# Designing a minibinder for an Aeromonas nucleotidyltransferase domain-containing protein

The target sequence: MGITTRVDLSPAQLTELTDLIACYLPHVPVWAFGSRVKGTARPHSDLDLVIFSAPDQEPALSALREALEESNLPFRVDLLVWDAIPASFKANIEQNYAVIHAGDHRHERMSSSSDNDKAHHADRGT

The starting binder sequence: NDANMPRHQRRYLIRKTTRGIGESERELAFLEANAEPGDIDAERRMFTLRVKLDYYRKRLARLQQ

Co-folded model of the target and the binder:
């Protein structure tokens, strides 16, 4: 499993990021990946995020993107939507990621059915 | 709609967005020309840049209205 506990962000940066996510999409998980998770980031490196939003949440996602551009973060934030990226990119992200925002409580979306409803695990072959 | 935005903030955001477009276009062009086929990290970065460029271009158009 490629989950890690560290992302190359200061505590103040992490707080600003998570506050913005909570403001617009409080129940939606967000993962970081890329250089700030791999330990290869420079201070100006982009922050790569994937967000597990639904299509009907696109207005809130658009507002979040704008809020991030207007924020005090000293780097750009790249937001990808999990369900909109190719499967190979999903597999690559799963190799090394950090949870930035888990959503609300764990029983609402992620924990209750995600492992038991892993259709791709039952799908086994591609 | 940015109707309530102060003029100096609007100018700042136009400049920042224009710079972001240029930087993203240059990186995308470099990767398109140089990335090896099957390099998943490069392919993911190119995908990210295309998504970002689409957002930036729409944002710039709104800011310039």
């Amino acid at each position: 499993m490629g989950i890690t506990t560290r992302v190359d962000l200061s505590p103040a940066q992490l707080t600003e990021l998570t506050d913005l996510i909570a403001c617009y999409l409080p129940h939606v998980p967000v993962w970081a990946f890329g250089s700030r998770v791999k330990g290869t980031a420079r201070p100006h490196s982009d922050l790569d995020l994937v967000i597990f939003s639904a299509p009907d949440q696109e207005p809130a996602l658009s507002a979040l993107r704008e809020a991030l551009e207007e924020s005090n973060l000293p780097f750009r934030v790249d937001l990808l939507v999990w369900d909109a990226i190719p499967a190979s990119f999903k597999a690559n992200i799963e190799q090394n990621y950090a949870v930035i925002h888990a959503g609300d409580h764990r029983h609402e979306r992620m924990s209750s059915s995600s492992d038991n409803d892993k259709a791709h695990h039952a799908d086994r072959g591609t | 709609n940015d109707a309530n935005m102060p003029r100096h903030q609007r100018r700042y955001l136009i400049r920042k967005t224009t710079r972001g477009i240029g930087e993203s276009e240059r990186e995308l062009a470099f990767l398109e020309a140089n990335a090896e086929p099957g390099d998943i990290d490069a392919e993911r970065r190119m995908f990210t840049l295309r998504v970002k460029l689409d957002y930036y271009r729409k944002r710039l158009a709104r800011l310039q209205q």

Our target was a nucleotidyltransferase domain-containing protein from Aeromonas, possibly just one domain of it, and our binder was a 65-residue minibinder. Every structure and outcome here came from a model, and none was checked by experiment.

Let's look at the site. The target offered a hydrophobic patch around L80, I85, P86 and F89, a cluster of aspartates at D46, D48 and D78, and a helix bearing R65, E66, E69 and E70. The binder laid its second helix across these regions, while its first helix reached target E69, E70 and R76.

Each candidate carried one edit to the binder and was compared with the current lead, the best design up to that point. An edit was carried forward only when its candidate became the lead.

## The target's strands and hydrophobic patch

We begin with T48→R, which was predicted to weaken binding. Binder T48 had rested against target D78 and L80, and with arginine there the model found no reliable pose. A positive charge near an aspartate sounds attractive, but this spot may have had room only for a compact side chain. The starting design remained the lead.

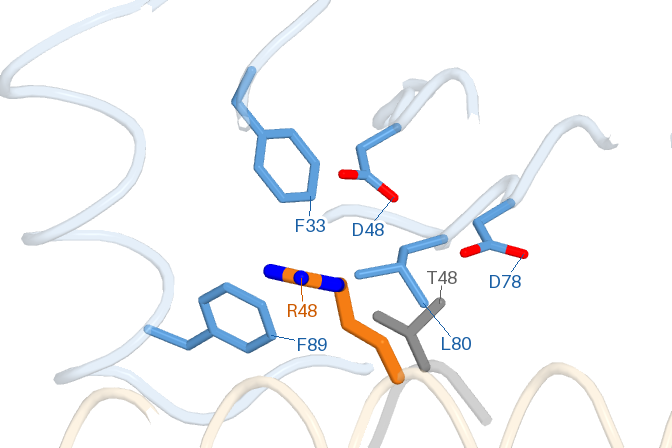
T48→R, with the old side chain in gray, the new one in orange, and target F33, D48, D78, L80 and F89 in blue. The close-ups each come from a single predicted structure, whose polar contacts are dashed; only those that persist from model to model count as bonds in the text.

For I40→L, the predicted effect was negative. The isoleucine had lain against target F89 and N92, whereas the leucine candidate could not be placed with confidence. These side chains are isomers of similar hydrophobicity, so any explanation probably lies in shape: leucine branches one carbon farther from the backbone.

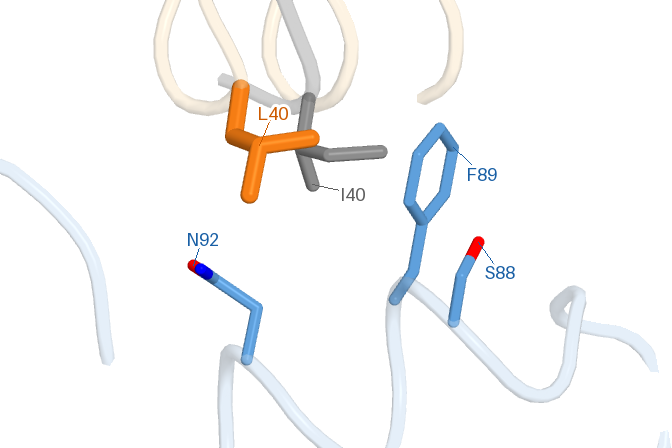
I40→L beside target S88, F89 and N92.

F47→H made the binder far less likely to bind, by the model. Binder F47 had nestled among target L80, I85, P86 and F89, and the edit left the complex uncertain. Histidine keeps a ring, but a smaller and more polar one, which presumably made a poor partner for so nonpolar a surface.

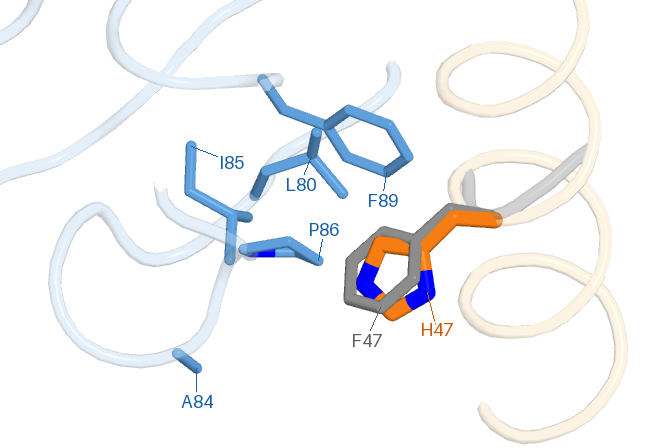
F47→H, overlaid on the earlier pose, with target L80, A84, I85, P86 and F89.

## The acidic helix and the aspartate cluster

R62→Q was predicted to be damaging. Binder R62 had formed a salt bridge with target E66, and no dependable arrangement emerged with glutamine. Glutamine can still donate hydrogen bonds, but it is shorter and neutral, which suggests that charge or reach mattered here.

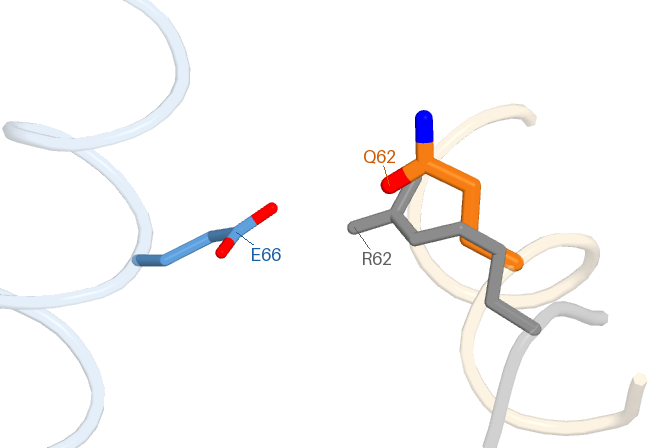
R62→Q beside target E66.

One helical turn away, R59→D was predicted to weaken binding greatly. The arginine had paired with target E66 and E70, while the aspartate candidate had no convincing pose. A short, negative side chain facing those glutamates would be expected to replace attraction with repulsion.

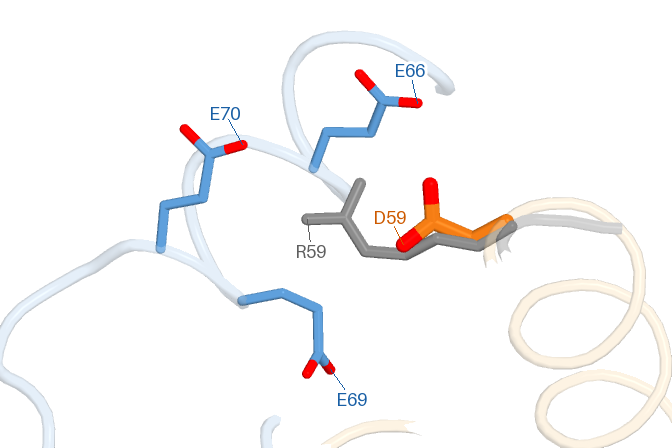
R59→D, overlaid on the earlier pose, with target E66, E69 and E70.

The next candidate carried R45→D, and its predicted effect was strongly negative. Binder R45 had made salt bridges to target D46, D48 and D78. After the edit, the model could not settle how the proteins met. The likely trouble was an added carboxylate in a region already crowded with them.

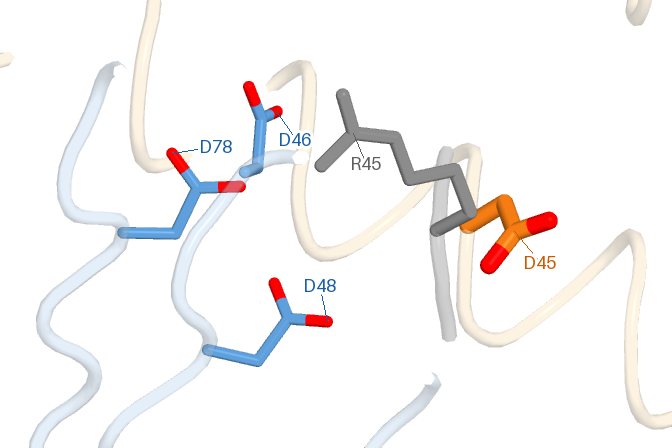
R45→D with target D46, D48 and D78.

Y55→F was predicted to strengthen binding, and this candidate became the current lead. The tyrosine had leaned on target R65; the phenylalanine lay against R65, E66 and E69. Remember that charged side chains have hydrocarbon stems, and losing the hydroxyl may have let the ring settle across them. The gain came even though binder R44 lost its contact with target I93, and binder R45 its salt bridge to target D48.

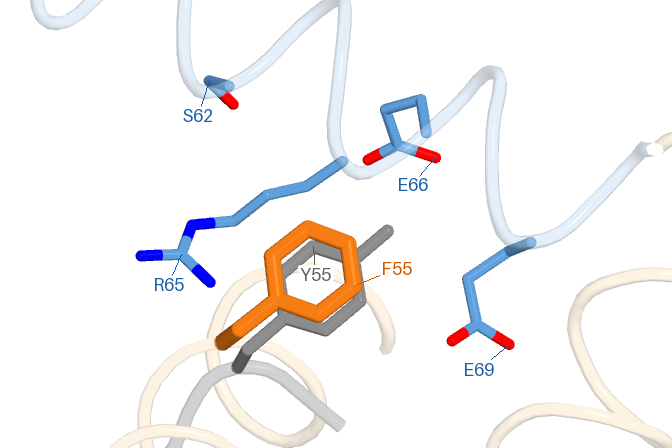
Y55→F with target S62, R65, E66 and E69.

Made on that lead, R62→E was predicted to be severely damaging. The arginine that paired with target E66 was gone, and the binder's placement became unreliable. Compare the earlier glutamine: removing the charge carried a cost, and reversing it carried a large one. Both results fit a preference for positive charge opposite E66.

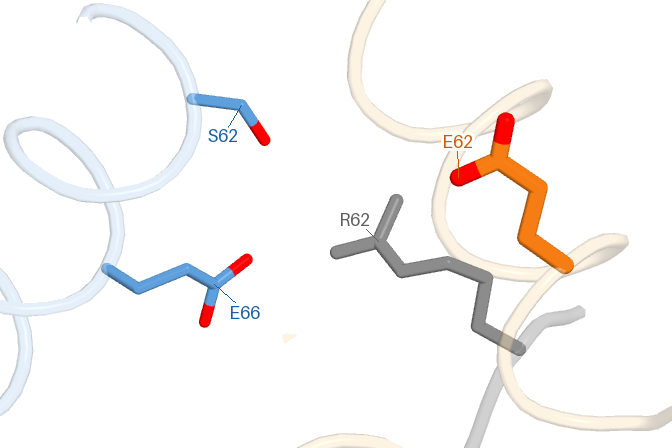
R62→E with target S62 and E66.

## The middle of the binder's second helix

With F55→K, the model judged binding much less likely. The ring had covered target R65, E66 and E69, and lysine gave no trustworthy contacts to compare. You might expect the glutamates to welcome it, but R65 was also close, and a flexible, charged chain probably could not replace a flat nonpolar face.

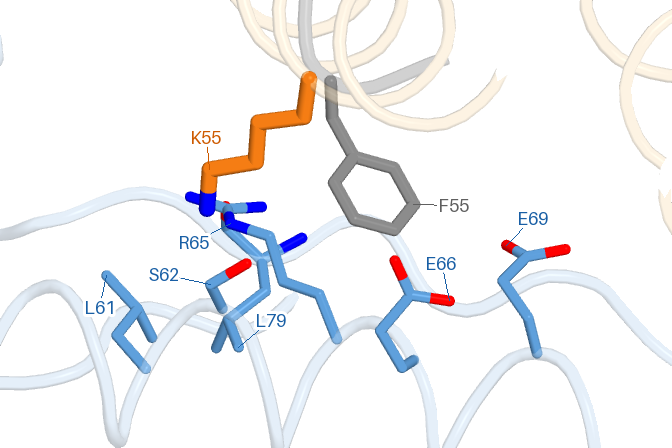
F55→K, overlaid on the earlier pose, with target L61, S62, R65, E66, E69 and L79.

F47→Q was predicted to weaken binding sharply. Without the phenylalanine against target L80, I85, P86 and F89, the model reached no firm pose. Glutamine, like histidine, offered polar atoms to a patch that probably had little to give them in exchange for their water.

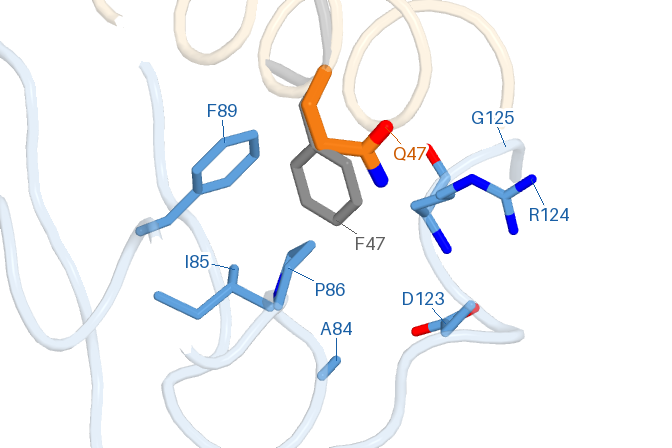
F47→Q, overlaid on the earlier pose, with target residues including A84, I85, P86 and F89.

## Around target E66 and E70

R59→Y was predicted to be advantageous, and it joined F55 in the current lead. By this stage, binder R59 had been touching and forming a salt bridge with target E66 alone. Tyrosine lay against E66 and E69 and made a hydrogen bond to E70, so broader packing and a well-placed hydroxyl may have outweighed the lost charge.

Other contacts shifted too. Binder K16 gained a salt bridge with target E69, while binder Y56 gave up its packing and hydrogen bond with E69 and formed a hydrogen bond to target R76. Some of the benefit could have come from that rearrangement.

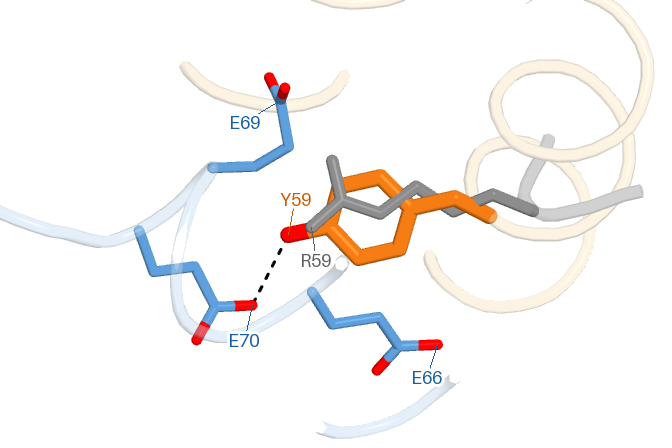
R59→Y with target E66, E69 and E70.

At the same position, Y59→H had a strongly negative predicted effect. Histidine still touched target E66, but lost the contact with E69 and the hydrogen bond to E70. Renewed packing of binder I40 on target N92, and of binder Y56 on target E69, did not compensate. Taken together, the variants here suggest a need for a long side chain with a hydrogen-bond donor at its tip, which arginine and tyrosine offered and aspartate and histidine did not.

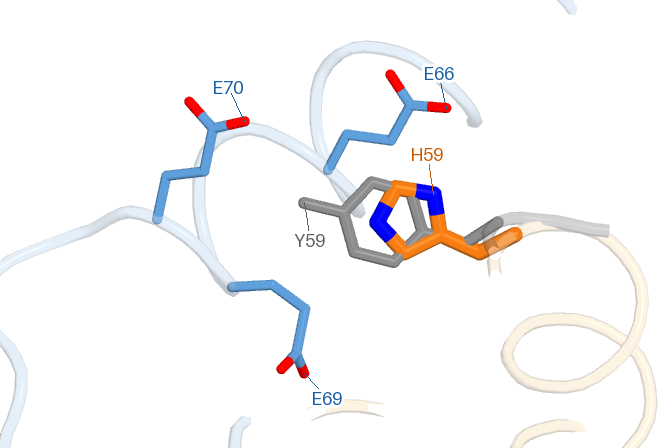
Y59→H with target E66, E69 and E70.

D2→M, in a loop at the binder's N-terminus, made binding more likely, by the model, and was carried forward. The aspartate had no consistent contact with the target, and methionine only grazed target E66. So faint a contact does not explain the result, although removing a negative charge near an acidic surface may have helped.

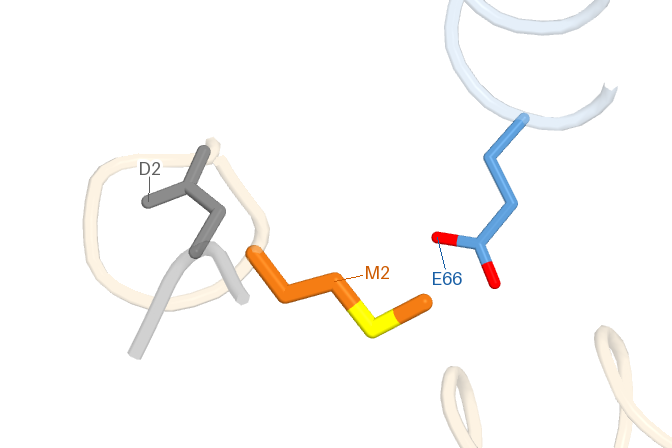
D2→M with target E66.

## Along the binding face of the second helix

D41→M was predicted to be highly damaging. In the starting design, binder D41 had a salt bridge to target K38 and a hydrogen bond to N92, but in the current lead it merely brushed N92. The methionine candidate could not be positioned reliably. The lead's contacts leave such a large loss unexplained, though a longer-range attraction to K38 is one possibility.

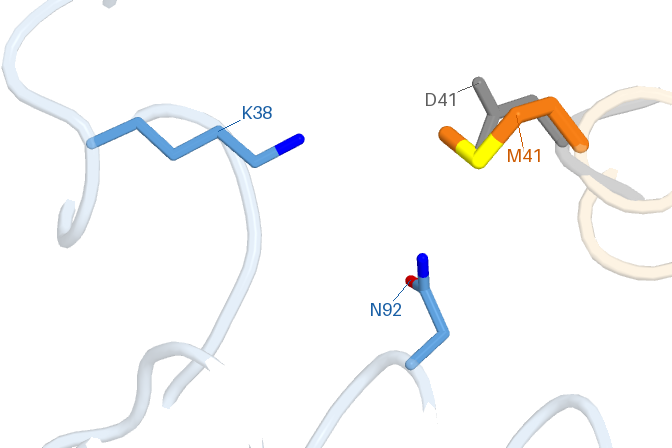
D41→M, overlaid on the earlier pose, with target K38 and N92.

For F55→P, the prediction was much weaker binding. The ring that had spanned target R65, E66 and E69 was removed, and no well-defined complex remained. Proline also lacks the backbone amide hydrogen that a helix relies on, so it may have distorted the helix carrying most of the interface.

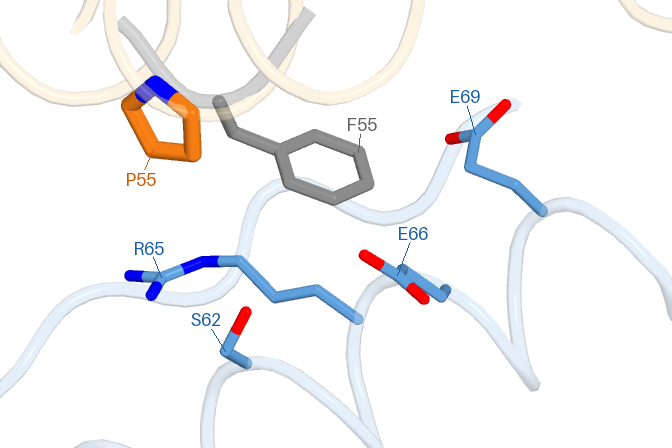
F55→P with target S62, R65, E66 and E69.

Then came V51→W, with a large negative predicted effect. Binder V51 had sat against target L80, and with tryptophan the model lost confidence in the pose. Both residues are hydrophobic, which points to size: the bulky indole probably could not fit without pushing the surfaces apart.

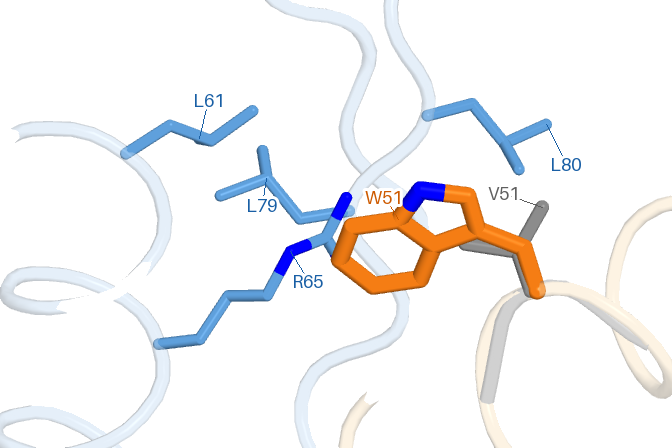
V51→W, overlaid on the earlier pose, with target L61, R65, L79 and L80.

The F47→V candidate was far less likely to bind, by the model. No credible pose replaced the one in which phenylalanine met target L80, I85, P86 and F89. Because valine is nonpolar, polarity alone could not account for all the results at this position. The patch appeared to need a side chain both large and hydrophobic.

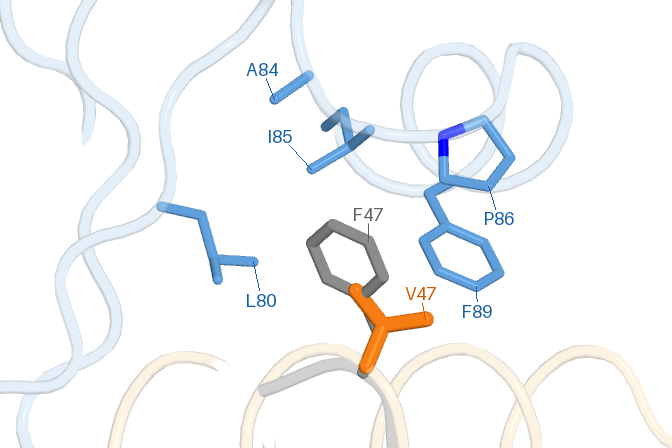
F47→V, overlaid on the earlier pose, with target L80, A84, I85, P86 and F89.

F55→D was predicted to weaken binding substantially. Where the ring had rested on target R65, E66 and E69, aspartate left the arrangement in doubt. It offered little packing surface and may have repelled the glutamates. Since lysine had also fared badly, this position seemed to favor an aromatic face over a charge of either sign.

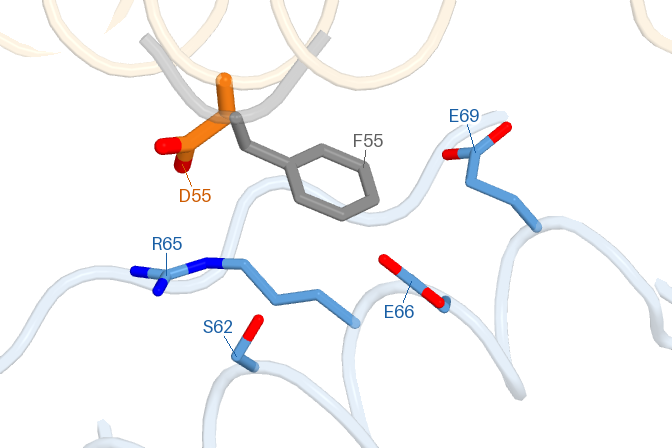
F55→D with target S62, R65, E66 and E69.

For K52→R, the predicted effect was positive, and the candidate became the current lead. Arginine kept the lysine's salt bridges to target D46 and D78 and added packing against target R76, while binder T48 lost touch with target L80. The edit brought like charges close together, but arginines can stack when nearby carboxylates offset their repulsion, and that may have happened here.

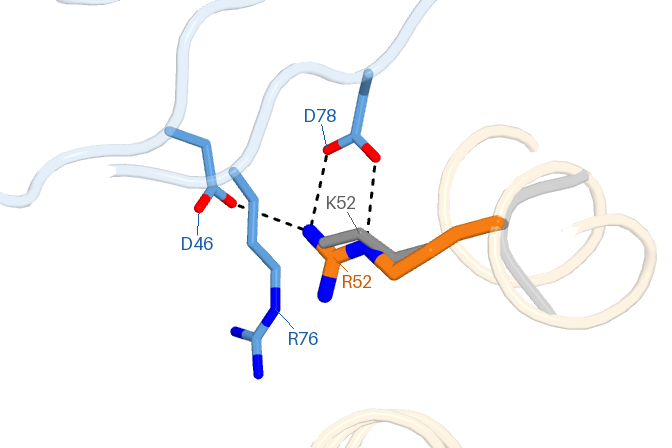
K52→R with target D46, R76 and D78.

## The interface as a whole

The best design overall had this sequence: NMANMPRHQRRYLIRKTTRGIGESERELAFLEANAEPGDIDAERRMFTLRVRLDFYRKYLARLQQ

It combined D2→M, K52→R, Y55→F and R59→Y, and by the model it was far more likely to bind than the starting design. Its interface was predicted with confidence.

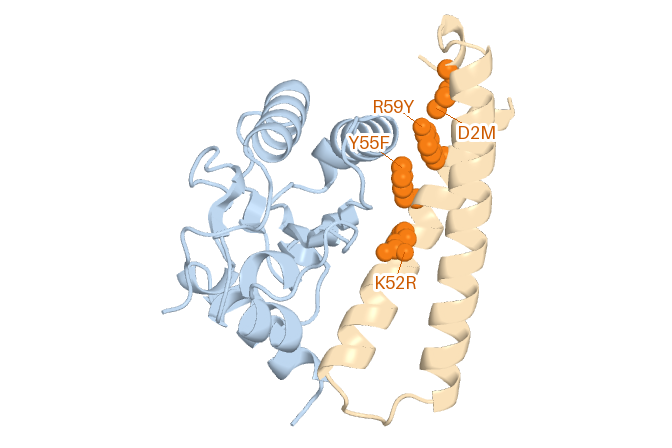
The whole final complex, with the target in pale blue, the binder in pale orange, and side chains that differ from the start as orange spheres.

So what did this target want from a binder? At the hydrophobic patch, the predictions favored a large nonpolar ring at binder position 47, with compact residues nearby: valine at 51 against target L80, and threonine at 48 against target D78. They also preferred isoleucine at 40, aspartate at 41 and methionine at 2, for reasons the final contacts did not make clear.

Facing the target's aspartates, they favored arginine at binder positions 45 and 52. Along the acidic helix they favored a mixture: phenylalanine at 55 to lie across the charged side chains, tyrosine at 59 to pack and reach target E70, and arginine at 62 to pair with target E66. Binder L13, K16, E23, E43, R44 and Y56 also made contacts, but were never varied.

The predictions argued against acidic residues at binder positions 45, 55, 59 and 62, smaller or polar replacements at 47, long or bulky ones at 48 and 51, histidine at 59, and lysine or proline at 55. Even on this acidic surface, they favored positive charge at particular positions, with aromatic rings wherever there was a broad stretch of the target to lie against.